Substitutions in a nanobody against Cmr5

The target is the CRISPR type III-B/RAMP module-associated protein Cmr5 from a Candidatus Bathyarchaeota archaeon.

Target sequence: MEALNYPKILVEKFYRLAFNRNFAEAERLLGRIKNRLPKGDWGKGFLAALEGVLAACRTRDDKYVFVNKLPNDKKQLLKAAKDFRLRKESQVSSDFDKGFFTAWEYLAKIMAEGKVKRPS

Starting nanobody, numbered sequentially along the chain: QVQLVESGGGLVQAGGSLRLSCAASGRTSSIFAMGWFRQAPGKEREFVAAIEWSGGSTYYADSVKGRFTISRDNAKNTVYLQMNSLKPEDTAVYYCAAERYPWTYSGESKYSYWGQGTQVTVSS

This is the structural model for those sequences.
């Protein structure tokens, strides 16, 4: 059961650090999060999503990068979170996909709750 | 497994219009976004346009913005590329592609599924 859970407080802080361009601290925290993820495909998928968000924050290619297109509106963010949840729960989802979209679902939820803001 | 089938390519005079279609089949619930890429003879394949599967947001390369429109028909699992004011420089093989993850819309290496391509030739 705990193998399918993740350290939510650390992940929220990671997203906040990455969005505020505090990349050194975000990377250090990512190492701590990695140690608390399951070793199998679920954990690999979750980690890949976090690494991808960090990389996107570094590239400054705002035009085509999805993380920079996430809505700012709470209602739209909850809709995005629902879409990610449906993708992780799909009958065709691998364990990697389940972990991957769990990380994205959580991001959308904490943005909707006002805990993390996409930089303007 | 997702299969993509393009149609609608052909020969058209400069200034004309053409509509490409891309029908998706198989495990289409895994699609996050669909895009069009093109490759002219002797050139690298380049991004043209993309559309989010669920949200419908669209993205365009600067070279086609204002002339091309990407759209989708959810009921038919089909994406369209309406190409207006065509120029000889638009001559290329056009590829439909689908990606599973919310990475980047222009990065062809991130797209998991590809169609066979359809030729568009714009004569002067």
């Amino acid at each position: 059961m705990e193998a399918l859970n993740y350290p939510k407080i650390l992940v929220e802080k990671f997203y906040r650090l990455a969005f505020n361009r505090n990349f050194a601290e975000a990377e250090r925290l990512l190492g701590r999060i990695k140690n608390r993820l399951p070793k199998g495909d679920w954990g690999k998928g979750f980690l890949a999503a976090l690494e991808g968000v960090l990389a996107a924050c570094r590239t400054r290619d705002d035009k085509y990068v999805f993380v920079n297109k996430l809505p700012n509106d709470k209602k739209q963010l909850l809709k995005a979170a629902k879409d990610f949840r449906l993708r992780k729960e799909s009958q065709v989802s691998s364990d990697f996909d389940k972990g991957f979209f769990t990380a994205w679902e959580y991001l959308a939820k904490i943005m909707a709750e006002g805990k993390v803001k996409r930089p303007s | 497994q997702v299969q993509l089938v393009e149609s609608g390519g052909g020969l058209v005079q400069a200034g004309g219009s053409l509509r490409l279609s891309c029908a998706a089949s198989g495990r289409t619930s895994s699609i996050f976004a669909m895009g069009w890429f093109r490759q002219a003879p002797g050139k690298e394949r380049e991004f043209v346009a993309a559309i989010e599967w669920s949200g419908g947001s669209t993205y365009y390369a600067d070279s086609v913005k204002g002339r091309f429109t990407i759209s989708r028909d959810n009921a038919k699992n089909t994406v369209y590329l309406q190409m207006n004011s065509l120029k000889p420089e638009d001559t290329a093989v056009y590829y439909c592609a689908a990606e599973r993850y919310p990475w980047t819309y222009s990065g062809e290496s991130k797209y998991s599924y590809w169609g066979q391509g359809t030729q568009v030739t714009v004569s002067s």

All structures and binding effects here come from computation rather than measurement.

Would Y101→K in CDR3 hurt how this binder sticks to the target? Yes, it's predicted to hurt badly. The binder's Y101 lies against target F96, F100 and F101 and hydrogen-bonds to target D97, whereas the mutant has no reliable modelled placement. Lysine could in principle pair with the aspartate, but it probably cannot replace a broad ring among those phenylalanines. The starting design remains the parent sequence.

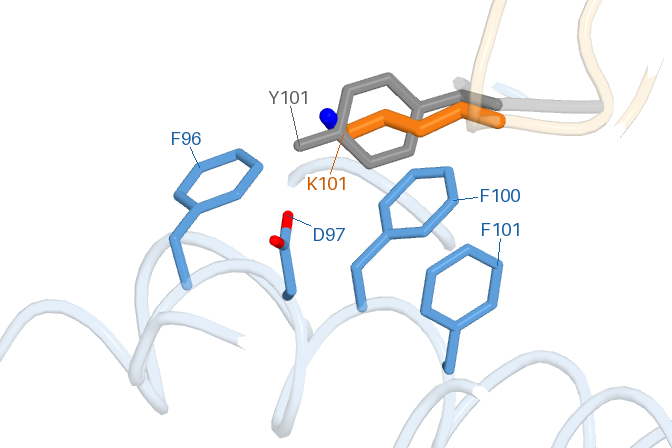
Y101→K, with the old side chain in gray, the new one in orange, and target F96, D97, F100 and F101 in blue. Dashes in these pictures mark polar contacts in a single prediction; the discussion ignores those that don't recur across predictions.

W103→V in CDR3: good idea or bad idea for binding? Bad idea; predicted binding drops sharply. The tryptophan rests on target G52 and F100, and its backbone hydrogen-bonds to that of target F66. With valine, no dependable complex emerges. Glycine leaves room on a helix surface for a large flat ring, and valine is probably too small to fill it.

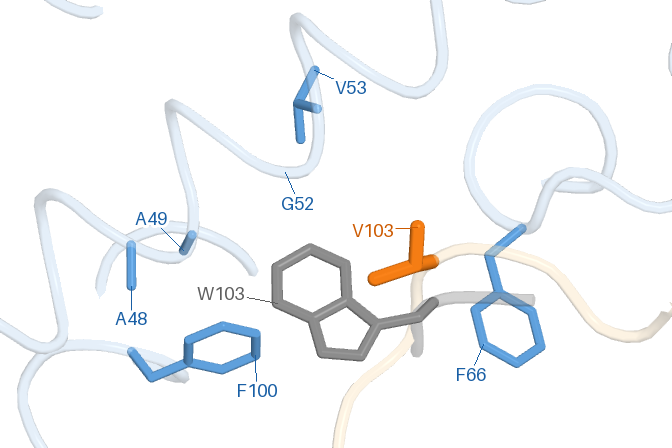
W103→V beside target A48, G52, F66 and F100.

Does the CDR3 mutant P102→R bind less or more avidly than the parent sequence? Far less avidly, by prediction. The proline nestles among target F66, F100, F101 and W104, while the arginine mutant cannot be placed with confidence. This aromatic pocket seems to suit a compact, nonpolar ring much better than a long, charged chain.

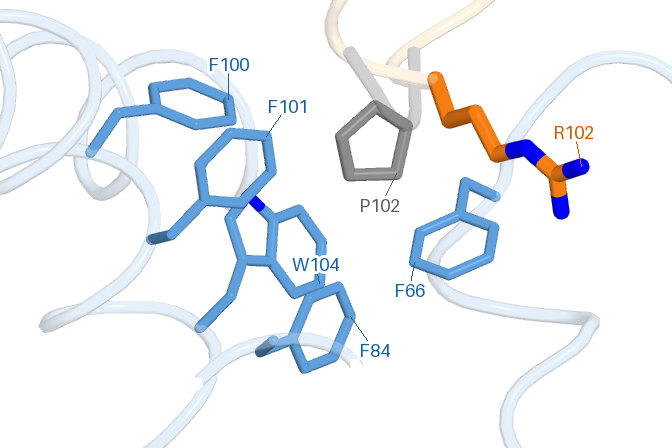
P102→R with target F66, F84, F100, F101 and W104.

Would Y105→F in CDR3 weaken the binder's hold? No, it's predicted to help, actually. Both rings contact target Y64 and F66, and both residues make a backbone hydrogen bond with Y64. The binder's Y59 also gains contact with target Y64. Removing the hydroxyl may suit these largely nonpolar surroundings, though such similar contacts do not fully explain the gain. F105 joins the parent sequence.

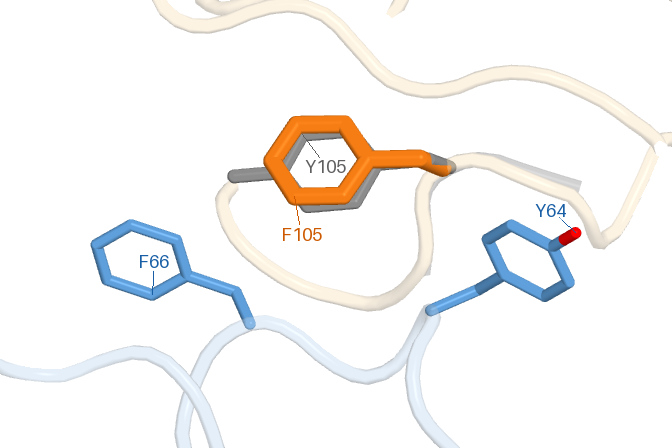
Y105→F next to target Y64 and F66.

Is S54→R in CDR2 a good or a bad idea? Neither, really. Predicted binding holds steady. Serine hydrogen-bonds to target D83. Arginine makes a salt bridge there, but also presses against the positive target R87, and binder Y101 loses contact with target F96. The gains and costs plausibly cancel, and S54 stays.

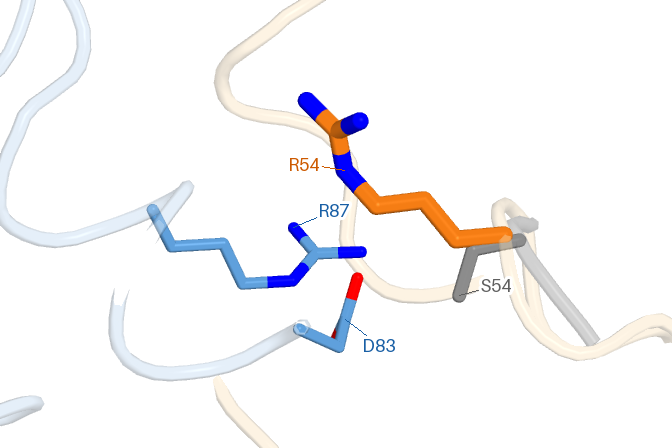
S54→R with target D83 and R87.

Does Y59→V in CDR2 make the nanobody bind less or more avidly? More avidly, the prediction says. Valine keeps the tyrosine's contacts with target Y64 and K69. Elsewhere, binder E52 gains contact with target F66 and binder F105 with target K69, although binder R27 loses a hydrogen bond to the backbone of target V92. The smaller side chain may let its neighbours settle closer to the target. V59 is carried forward alongside F105.

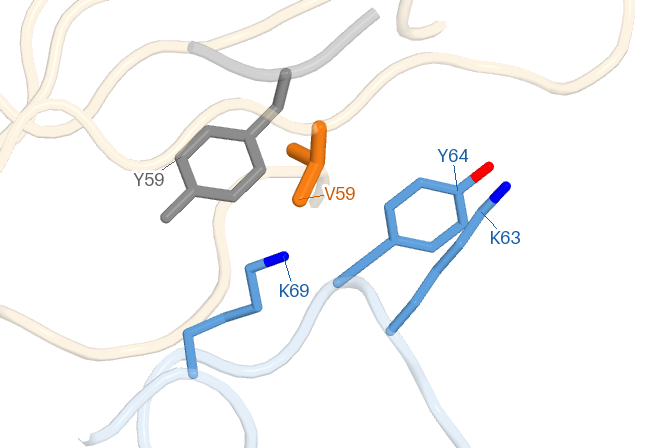
Y59→V near target K63, Y64 and K69.

Would F105→G hurt how the binder sticks? Yes, a large loss is predicted. In the parent sequence, F105 leans on target F66 and K69 and shares a backbone hydrogen bond with target Y64. The glycine mutant yields no trustworthy bound arrangement. Losing the ring probably leaves a gap, and glycine's flexibility may also loosen CDR3.

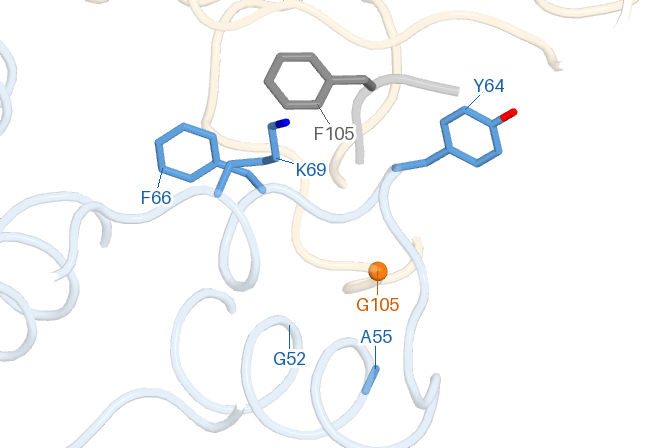
F105→G, with the mutant laid onto the parent's pose, near target G52, A55, Y64, F66 and K69.

How about R27→L in CDR1: good or bad for binding? Neither; computed binding is about level. Arginine and leucine both contact target V92. That small hydrophobic side chain seems equally content with leucine or with the hydrocarbon stretch of arginine. The parent sequence keeps R27.

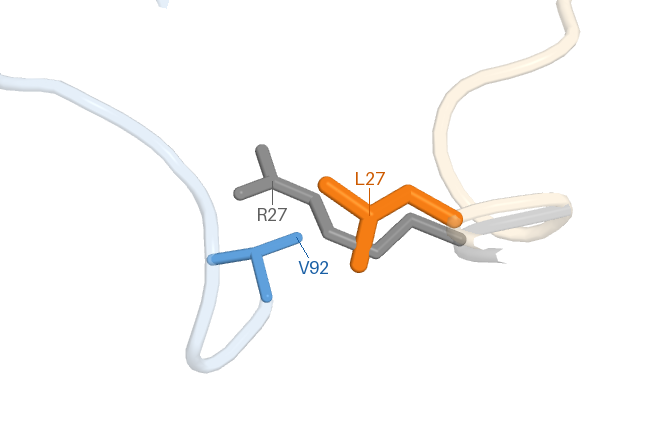
R27→L beside target V92.

Does the P102→M mutant hold the target less or more avidly than the parent sequence? Much less avidly, as modelled. Where proline fits among target F66, F100, F101 and W104, methionine only grazes F100 and W104. Binder F32 also loses contact with target R87, as does binder V59 with target K69, while binder R27 trades its packing against target V92 for a hydrogen bond to that residue's backbone. Hydrophobicity alone appears insufficient here, and proline's shape or its restraint on the loop may matter.

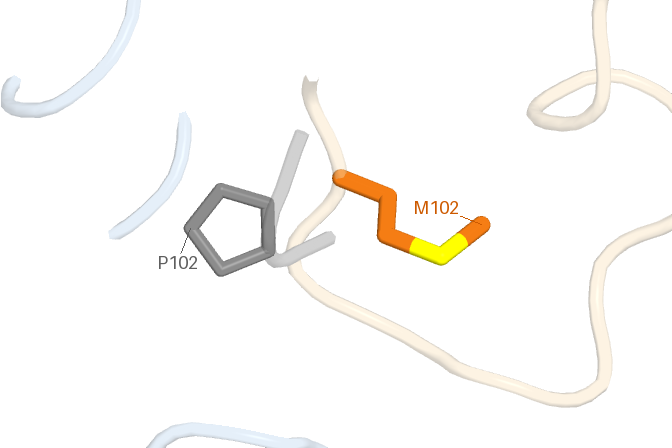
P102→M, with the parent binder laid onto the mutant's pose.

Would P102→F harm binding? Yes, it's predicted to do great harm. An aromatic side chain might seem a match for proline's aromatic pocket, yet phenylalanine only brushes target F66 and F100, and binder F105 loses contact with target K69. Arginine, methionine and phenylalanine are all larger than proline and all lack its backbone constraint, so either difference could account for their results.

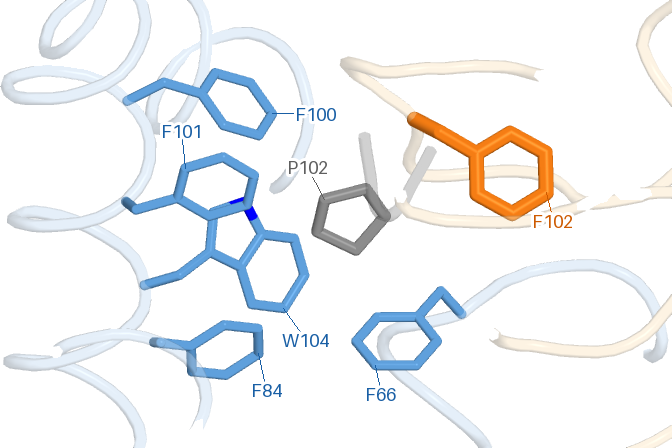
P102→F with target F66, F84, F100, F101 and W104.

S30→T in CDR1: good idea or bad idea? Neither, really, as predicted affinity hardly moves. Serine makes glancing contact with target R87, and threonine skims both R87 and V92. The extra methyl group probably buries too little surface to matter, and S30 is retained.

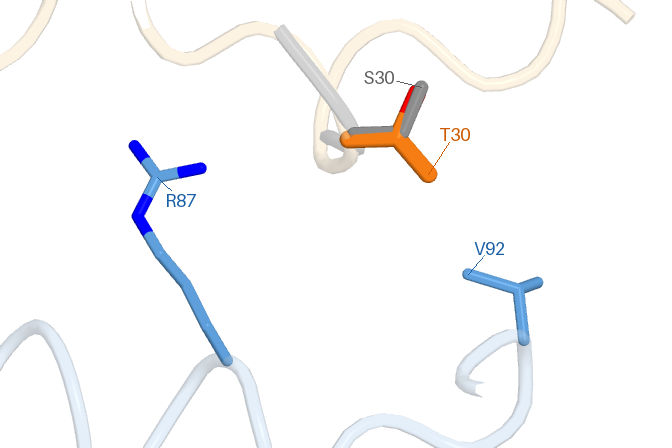
S30→T near target R87 and V92.

Is binding less or more avid with F105→V? It is expected to be far less avid. Valine preserves the backbone hydrogen bond with target Y64 and lies against that residue, but gives up the ring's contacts with target F66 and K69. This suggests that a nonpolar side chain here also needs reach.

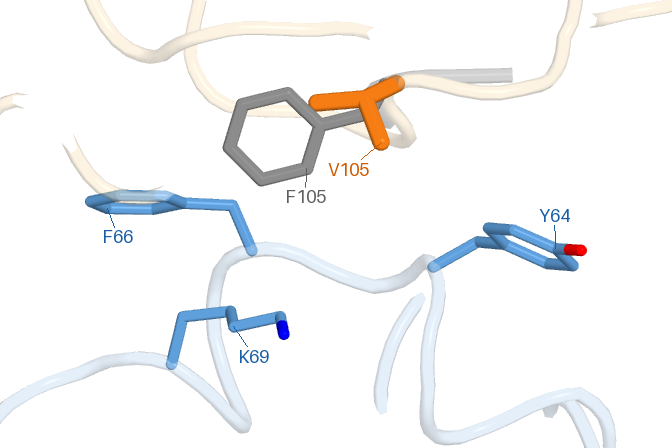
F105→V with target Y64, F66 and K69.

Would F32→V in CDR1 loosen the binder's grip? Yes, severely, according to the prediction. Valine still meets target F66 and R87, as phenylalanine does. Binder T104 loses its hydrogen bond to the backbone of target Y64, while binder S29 gains a backbone hydrogen bond to target R87 and binder F105 gains contact with target Y64. These mixed changes do not readily explain so large a drop, though valine may fill the space less completely.

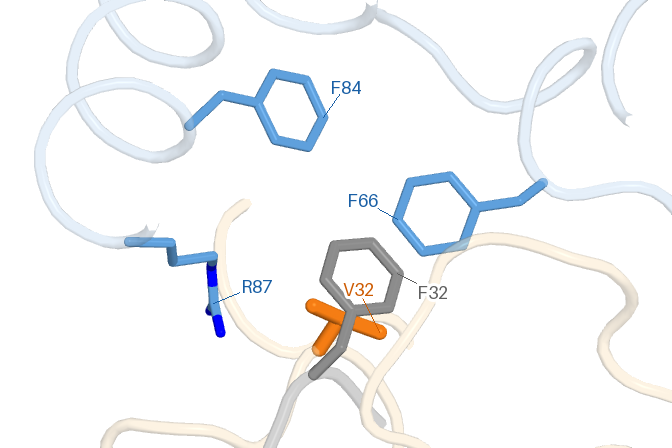
F32→V beside target F66, F84 and R87.

Is F105→T good or bad for binding? Bad; computed affinity falls steeply. Threonine retains the backbone hydrogen bond with target Y64 but loses the contacts with target F66 and K69, and binder V59 also parts from K69. Together with the glycine and valine mutants, this points to a need for a large ring at binder position 105.

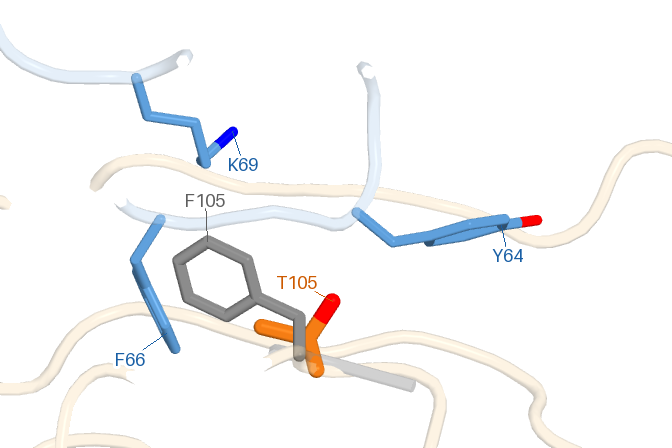
F105→T with target Y64, F66 and K69.

Does the CDR2 mutant S57→A bind less or more avidly than the parent sequence? About equally avidly, by prediction. Alanine sits more snugly against target K69 than serine does, but binder V59 loses its own contact with that lysine. One contact seems simply to replace the other, so the substitution is not kept.

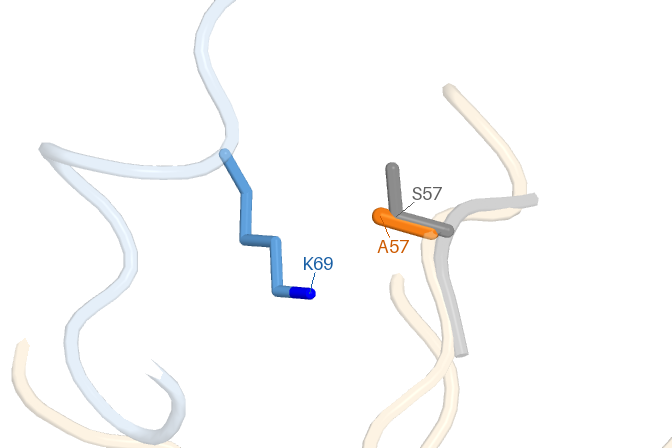
S57→A next to target K69.

The best design overall carries Y59→V and Y105→F. It is predicted to bind better than the starting nanobody, and its interface is modelled with confidence.

Final sequence: QVQLVESGGGLVQAGGSLRLSCAASGRTSSIFAMGWFRQAPGKEREFVAAIEWSGGSTVYADSVKGRFTISRDNAKNTVYLQMNSLKPEDTAVYYCAAERYPWTFSGESKYSYWGQGTQVTVSS

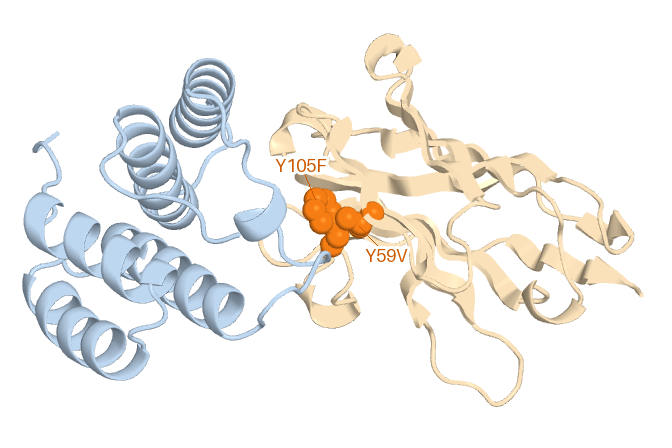
The whole final complex, with the target in pale blue, the binder in pale orange, and the side chains from Y59→V and Y105→F as orange spheres.

Against this target, the predictions favor a CDR3 that fits closely into the aromatic surface around target F66, F100, F101 and W104. In the binder, that means tyrosine at 101 to meet the rings and target D97, compact proline at 102, broad tryptophan at 103 over target G52, and an aromatic ring at 105, preferably phenylalanine. Outside CDR3, they favor phenylalanine over valine at binder position 32, but valine over tyrosine at 59. Binder positions 27, 30, 54 and 57 tolerate the substitutions tried without predicted benefit, even when a salt bridge is added. The changes to avoid, by these predictions, are shrinking the binder's aromatic side chains at 32, 103 or 105, putting lysine at 101, and replacing P102 with something bulkier.